Biochemist: How can a minibinder grip a site where exposed leucine and proline sit among charged and hydroxyl groups, covering the greasy parts without stranding the polar ones?

The target is a DUF4440 domain-containing protein from Pelagibius: MNAETEIAEVLYTLEARLMDPLVRCSPSVVDGLLSDDFVEFGSSGRVYDKAIMIEALRQDPGFDGPRTIINFKALELSSLVVLVTYRIRETGTIRSSIWRSNGEYWEMVFHQGTRSASG

The 80-residue starting binder is: QYNILSEEYLLKLSKENKEKFKEIAEAYDKVYKKYKNDPQFKNIHPFVPPPGKKAKLPSIEDQKILAKIIYEEYGVKVSN

Predicted structure:
């Protein structure tokens, strides 16, 4: 089953928006992009829910340089649920996310960062 | 002279002038809260697009519009 190009482009852009310094420092914008049941396993081993993530981003939005998405792939698990995988060139981390459509918007339900063995 | 909210400008500012960066970020959050449901502004960068519509990265035009709103409504200058 192949992901449709249009959905992949939308989700790529939403992932890139979550890397935008203004978005990361804006609780109201992050609140709109993350589901209420959002969970992240960070590459450092820390676990975040939505409230913890918003507060962590306010305290440390992670502005150590640009973050470039490469090897982006989207796998439609259903018409409303998509698994996304990619790398961040600058940090060497491997990322996965699950996005869910609620009929109005796409929301990120899950994100996991993993350190690459070869960075 | 440019009045835009470019990623490059914001990244430099966050390292070199954290107080100014925070001022801009706070104004940006207020702009989002005020305009997120306004039909005139729903397609400008900080807003989540509906399903079936393209999400977009900030255009130069979006960056200028946001910088202008931030300045006019909150007195915060975006560029030096």
């Amino acid at each position: 089953m192949n992901a449709e190009t249009e959905i992949a482009e939308v989700l790529y852009t939403l992932e890139a928006r979550l890397m935008d310094p203004l978005v990361r420092c804006s609780p109201s914008v992050v609140d709109g992009l993350l589901s209420d049941d959002f969970v992240e396993f960070g590459s450092s081993g820390r676990v975040y829910d939505k409230a913890i993530m918003i507060e962590a981003l306010r305290q440390d939005p992670g502005f150590d340089g640009p973050r470039t998405i490469i090897n982006f792939k989207a796998l439609e698990l259903s018409s409303l649920v998509v698994l996304v995988t990619y790398r961040i060139r600058e940090t060497g981390t491997i990322r996965s996310s699950i996005w869910r459509s609620n009929g109005e918007y796409w929301e990120m339900v899950f994100h996991q960062g993993t350190r690459s063995a070869s960075g | 002279q440019y009045n835009i909210l470019s990623e490059e400008y914001l990244l430099k500012l966050s390292k070199e002038n954290k107080e100014k960066f925070k001022e801009i970020a706070e104004a940006y959050d207020k702009v989002y809260k005020k305009y997120k449901n306004d039909p005139q502004f729903k397609n400008i960068h900080p807003f989540v697009p509906p399903p079936g519509k393209k999400a977009k990265l900030p255009s130069i035009e979006d960056q200028k519009i946001l910088a202008k709103i931030i300045y006019e409504e909150y007195g915060v200058k975006v560029s030096n």

Structural biologist: Every structure and binding effect here is computed, not measured, and may be mistaken. Swaps are always in the binder, and the partners they touch belong to the target.

Biochemist: What does the first trial, p.Glu7Ser + p.Lys56Arg, do?

Structural biologist: Glu7, in the first helix, rests on target Pro21, while loop residue Lys56 grazes Thr13 and Arg17. Computed binding goes up, making this the parent sequence for further swaps. Ser7 keeps Pro21 and hydrogen-bonds to Asp20, and Arg56 bonds through its backbone to Arg17. Replacing an acid beside Asp20 may relieve repulsion, though neither swap is isolated.

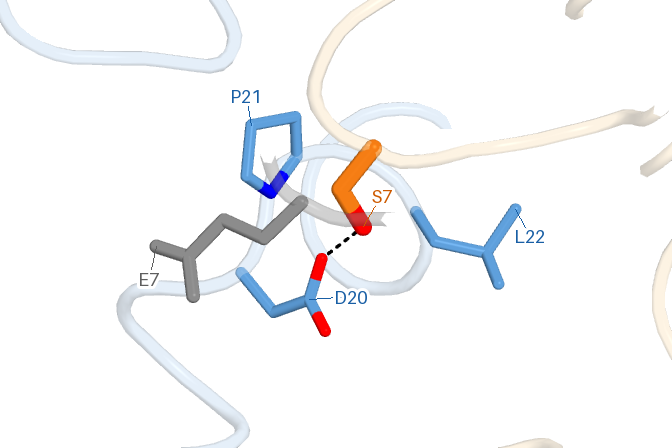
The p.Glu7Ser swap, old side chain gray and new orange, with target Asp20, Pro21 and Leu22 in blue. Here and below, any dashes link polar atoms that lie close in one sampled model; a bond that most other predictions lack is treated as absent in the text.

Biochemist: And p.Leu5Ile + p.Arg56Leu?

Structural biologist: Loop residue Leu5 lies against target Leu22, and Arg56 has that backbone bond. The variant ranks far lower, with no reliable placement. Altered branching or the lost arginine could be responsible.

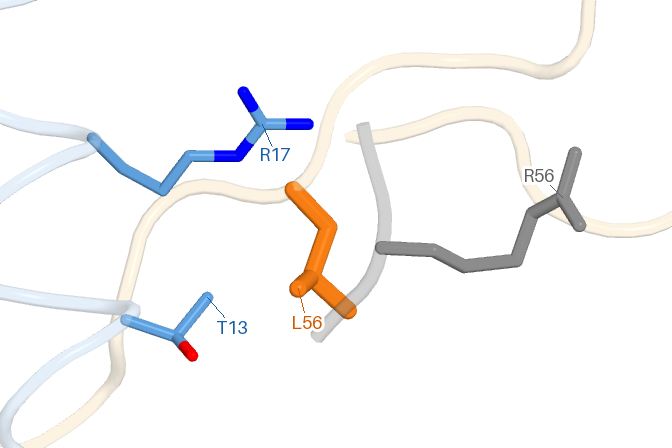
The p.Arg56Leu swap on the parent's pose, near target Thr13 and Arg17.

Biochemist: What about p.Ser7Thr + p.Arg56Pro?

Structural biologist: The old residues bond to target Asp20 and Arg17, respectively. This is a predicted loss. The binder shifts, Thr7 only brushes Asp20 and Pro21, and Pro56 has no stable partner. Threonine's methyl may crowd the site, or proline may constrain the loop.

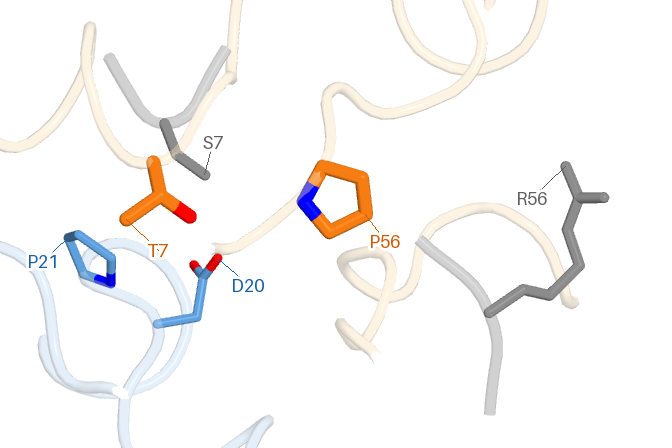
Both p.Ser7Thr and p.Arg56Pro, with the parent overlaid on the new pose, and target Asp20 and Pro21.

Biochemist: How does p.Leu10Val + p.Phe47Trp + p.Arg56Ala fare?

Structural biologist: Leu10, in the first helix, covers target Pro21 and Leu22; loop residues Phe47 and Arg56 meet Arg17. The calculation strongly disfavors it and finds no convincing pose. Valine may be too short for that hydrophobic patch, among other possible causes.

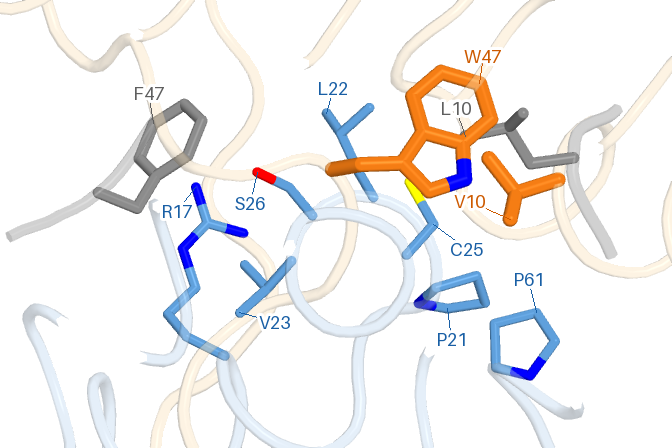
Both p.Phe47Trp and p.Leu10Val on the parent's pose, with target residues including Arg17, Pro21 and Leu22.

Biochemist: And p.Ser7Asp + p.Lys54Arg?

Structural biologist: Ser7 bonds to target Asp20, and loop residue Lys54 forms a salt bridge with Glu9. Computed binding drops sharply, leaving the pose uncertain. Arginine preserves the positive charge, so I suspect the acid placed beside Asp20.

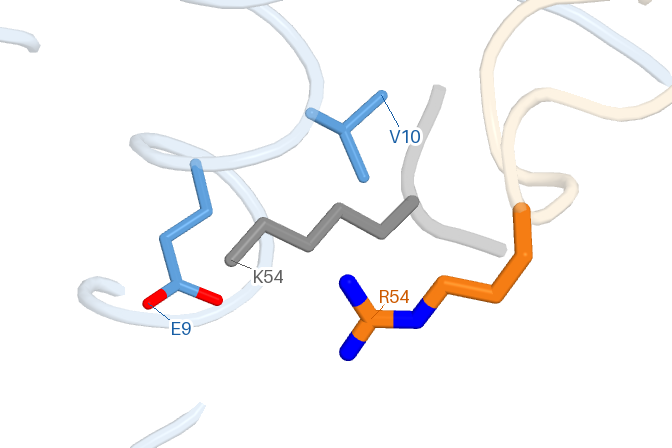
The p.Lys54Arg swap beside target Glu9 and Val10.

Biochemist: What happens with p.Lys53Trp + p.Leu57Glu?

Structural biologist: In the loop, Lys53 skims target Val10 and Leu57 leans on Arg17. The pair is predicted to be tolerated, without gain, so the parent sequence stays. Trp53 and Glu57 only graze those same partners, suggesting neither a buried ring nor a useful salt bridge.

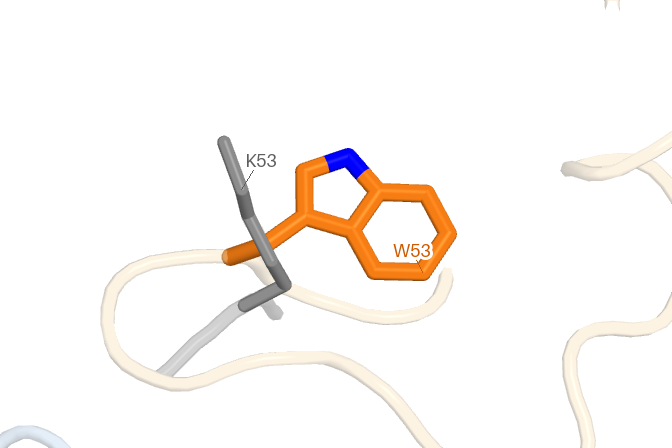
The p.Lys53Trp swap, with no target residue close enough to draw.

Biochemist: And p.Tyr28Leu + p.Gly52Asn?

Structural biologist: Tyr28, in the second helix, covers target Leu22, Cys25 and Ser26; loop residue Gly52 hardly reaches Glu6. The ranking is about unchanged, and neither swap is kept. Leu28 brushes Leu22 and Cys25, Asn52 brushes Val10, and binder Lys54 loses its salt bridge. These thinner contacts don't explain the tie.

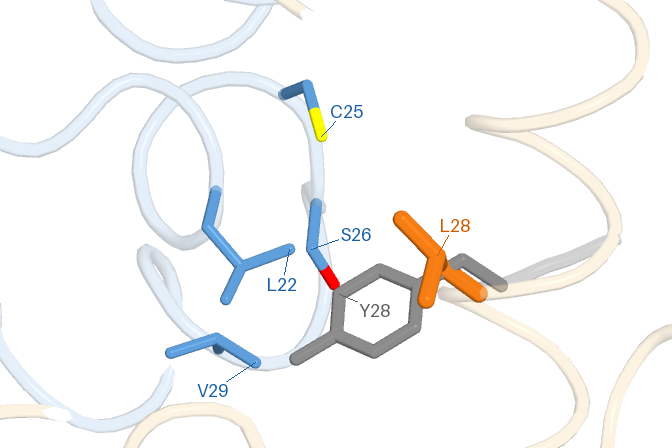
The p.Tyr28Leu swap with target Leu22, Cys25, Ser26 and Val29.

Biochemist: What of p.Leu10Ser + p.Arg56Leu?

Structural biologist: Leu10 shields target Pro21 and Leu22, and Arg56 bonds to Arg17. The predicted loss is large, with no dependable pose. Small, polar serine probably cannot cover the patch, although Leu56 also appeared in an earlier loss.

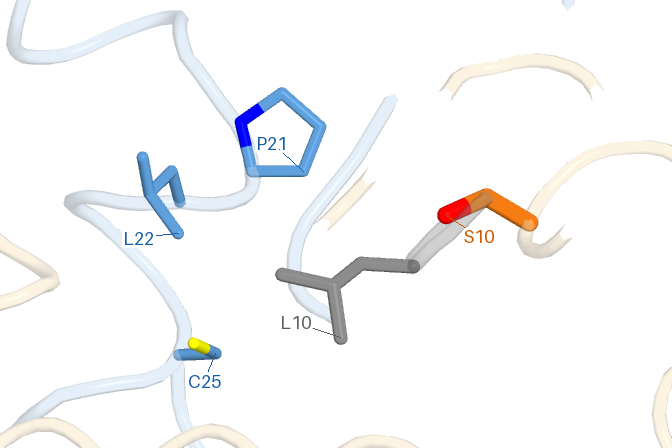
The p.Leu10Ser swap on the parent's pose, near target Pro21, Leu22 and Cys25.

Biochemist: And p.Ser7Lys + p.Glu26Lys + p.Pro50Ala?

Structural biologist: Ser7 meets target Asp20 and Pro21, helical Glu26 has no steady partner, and loop residue Pro50 skims Glu104. The trio ranks much lower and cannot be placed confidently. Lysine complements Asp20 in charge but may be a poor fit there.

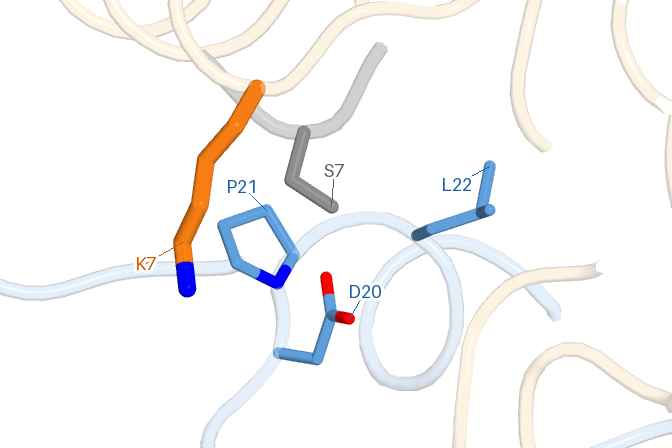
The p.Ser7Lys swap on the parent's pose, near target Asp20, Pro21 and Leu22.

Biochemist: How about p.Asp29Ala + p.Leu57Tyr?

Structural biologist: Asp29, in the second helix, touches target Pro27 and hydrogen-bonds to Ser26 and Ser28, including the latter's backbone. Leu57 contacts Arg17. The pair is predicted to be very damaging, and no clear pose emerges. Alanine cannot reproduce that bonding network, a plausible cause.

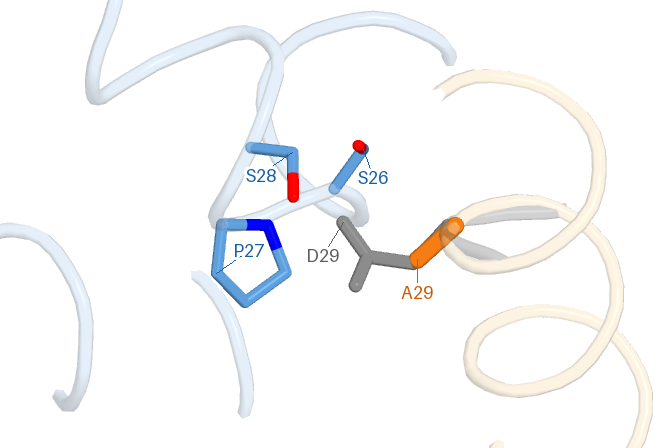
The p.Asp29Ala swap on the parent's pose, near target Ser26, Pro27 and Ser28.

Biochemist: And p.Glu26Val + p.Pro50Val + p.Arg56Tyr?

Structural biologist: Glu26 and Pro50 contribute little contact, while Arg56 bonds to target Arg17. Computed binding falls steeply, without a trustworthy pose. The loop's shape may be disturbed, but the contacts cannot settle it.

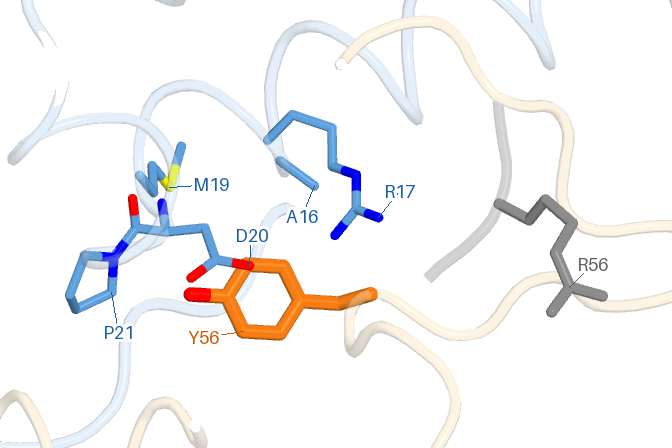
The p.Arg56Tyr swap on the parent's pose, with target residues including Arg17 and Asp20.

Biochemist: What does p.Tyr28Phe + p.Tyr32Leu + p.Lys33Glu do?

Structural biologist: Along the second helix, Tyr28 covers target Leu22, Cys25 and Ser26, Tyr32 meets Ser28 and Val29, and Lys33 touches Ser28. The calculation heavily disfavors this, leaving the placement unresolved. Since leucine is tolerated at binder position 28, the other two swaps seem likelier causes.

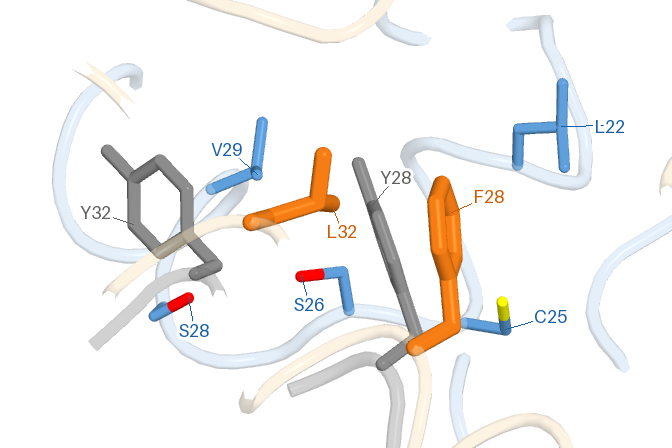
Both p.Tyr28Phe and p.Tyr32Leu, with target Leu22, Cys25, Ser26, Ser28 and Val29.

Biochemist: And p.Phe21Tyr + p.His45Phe?

Structural biologist: Phe21, in the second helix, sits against target Cys25 and Pro61; loop residue His45 grazes Val29. A large predicted gain makes this the parent sequence. Tyr21 keeps both contacts and adds a hydrogen bond to the Arg58 backbone, whereas Phe45 has no lasting partner. The added hydroxyl is the likelier contributor, though it isn't tested alone.

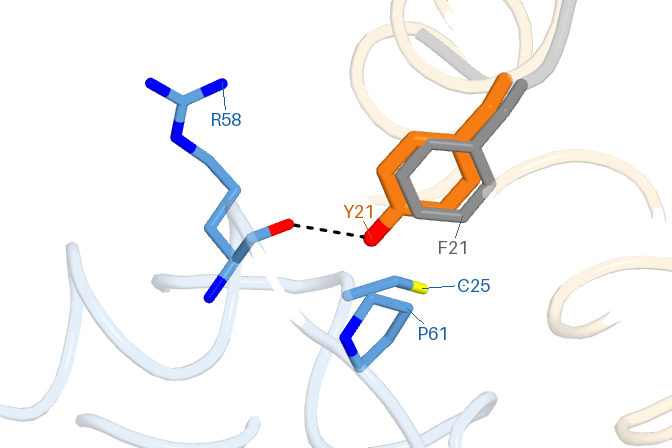
The p.Phe21Tyr swap with target Cys25, Arg58 and Pro61.

Biochemist: What about p.Ser7Arg + p.Ser14Glu + p.Tyr32Phe?

Structural biologist: Ser7 bonds to target Asp20, Ser14 on the same helix touches Pro61, and Tyr32 meets Ser28 and Val29. It ranks far lower, with no credible pose. Long, charged side chains may not fit where these serines sit.

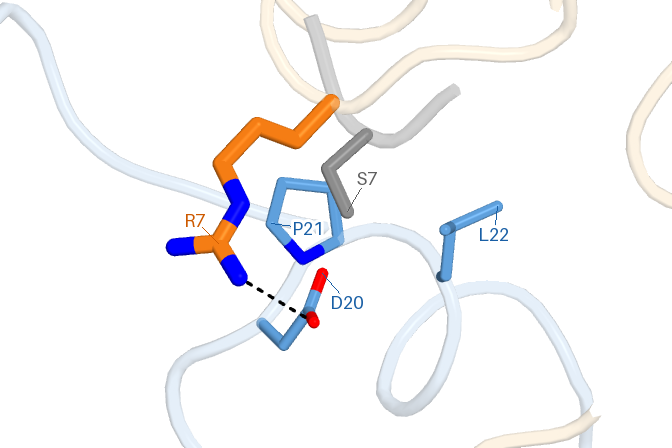
The p.Ser7Arg swap with target Asp20, Pro21 and Leu22.

Biochemist: And p.Glu26Asp + p.Val48Asn + p.Leu57Tyr?

Structural biologist: Glu26 lacks a regular partner, loop residue Val48 rests on target Leu33 and Tyr105, and Leu57 on Arg17. The calculation favors this, and all three enter the parent sequence. Asn48 keeps valine's contacts and hydrogen-bonds to the backbones of Gly32 and Trp106. Tyr57 lies against Arg17 and bonds to Asp20, while Asp26 just reaches Arg58. Adding polar bonds while retaining packing probably helps. Tyr57's presence here also points to Ala29 as the earlier problem.

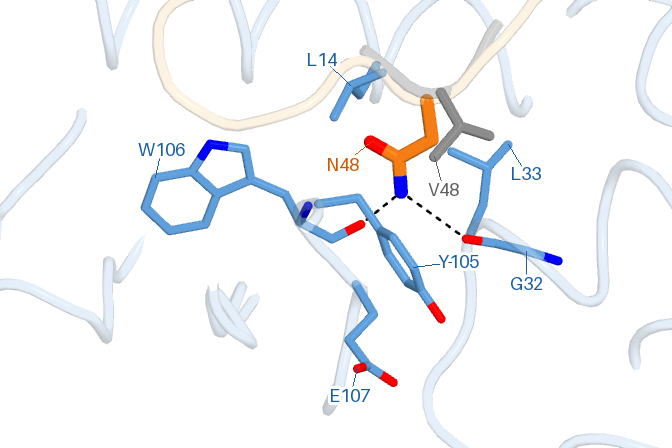
The p.Val48Asn swap with target residues including Gly32, Leu33, Tyr105 and Trp106.

Biochemist: How does p.Ser7Ala + p.Leu10Asn fare?

Structural biologist: Ser7 now bonds to target Asp20 and the Leu22 backbone, and Leu10 covers Pro21 and Leu22. Computed binding goes down greatly. The binder shifts, and neither new residue holds a contact. Losing both hydroxyl and hydrophobic cover probably dislodges the first helix.

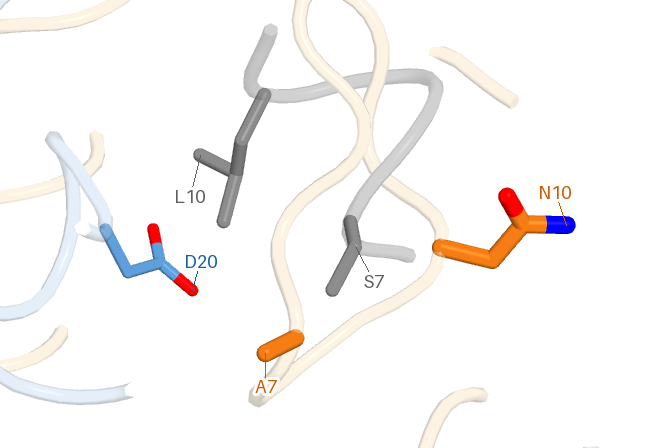
Both p.Ser7Ala and p.Leu10Asn, with the parent overlaid on the new pose, near target Asp20.

Biochemist: And p.Tyr28Arg + p.Ala55Phe?

Structural biologist: Tyr28 covers target Leu22, Cys25 and Ser26 and now bonds to the Leu22 backbone; loop residue Ala55 touches Thr13. This brings a large predicted loss. Arg28 retains only the Leu22 interactions, Phe55 meets Arg17 instead of Thr13, and binder Leu5, Ser7 and Leu10 lose contacts. Charge on a greasy patch, or bulk in the loop, may loosen the fit.

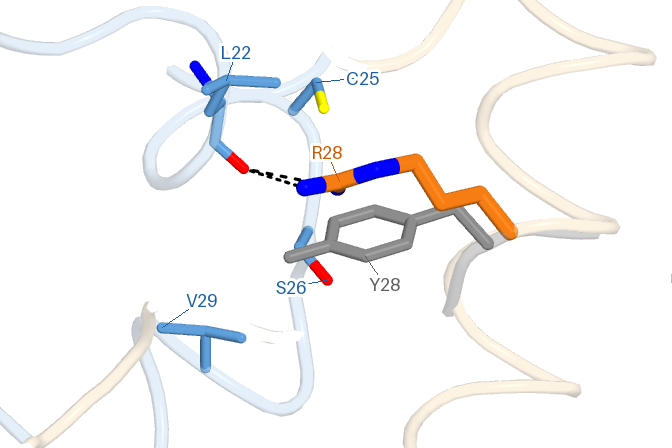
The p.Tyr28Arg swap with target Leu22, Cys25, Ser26 and Val29.

Biochemist: Which design ranks highest overall?

Structural biologist: The one carrying p.Glu7Ser + p.Phe21Tyr + p.Glu26Asp + p.His45Phe + p.Val48Asn + p.Lys56Arg + p.Leu57Tyr. It ranks far above the start, with a confidently predicted interface.

Its sequence is: QYNILSSEYLLKLSKENKEKYKEIADAYDKVYKKYKNDPQFKNIFPFNPPPGKKARYPSIEDQKILAKIIYEEYGVKVSN

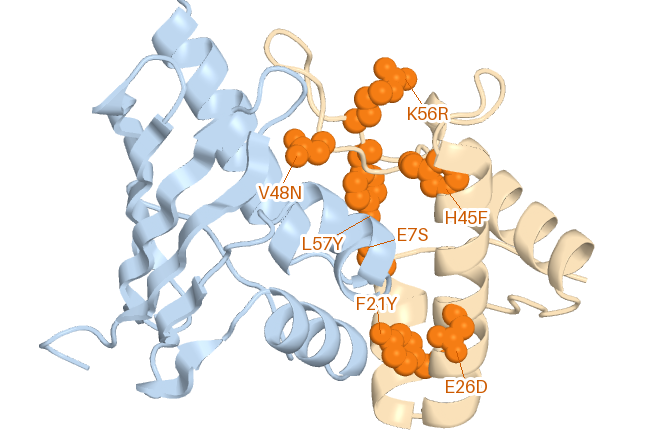
The final complex, target pale blue and binder pale orange, with changed side chains as orange spheres.

Biochemist: So what does this target want from a binder?

Structural biologist: The predictions favor hydrophobic cover over target Pro21, Leu22 and Cys25, supplied by binder Leu5, Leu10, Tyr21 and Tyr28. Around it they favor well-placed hydrogen bonds: small Ser7 and aromatic Tyr57 to target Asp20, Asp29 to target Ser26 and Ser28, and Tyr21 and Asn48 to the target's backbone. They also favor keeping binder Tyr32 and Arg56.

Because the swaps come in groups, each preference is an inference. With that caution, the predictions argue against replacing binder Ser7, shortening Leu10 or making it polar, removing the Asp29 carboxylate, or combining positive charge at position 28 with bulk at 55.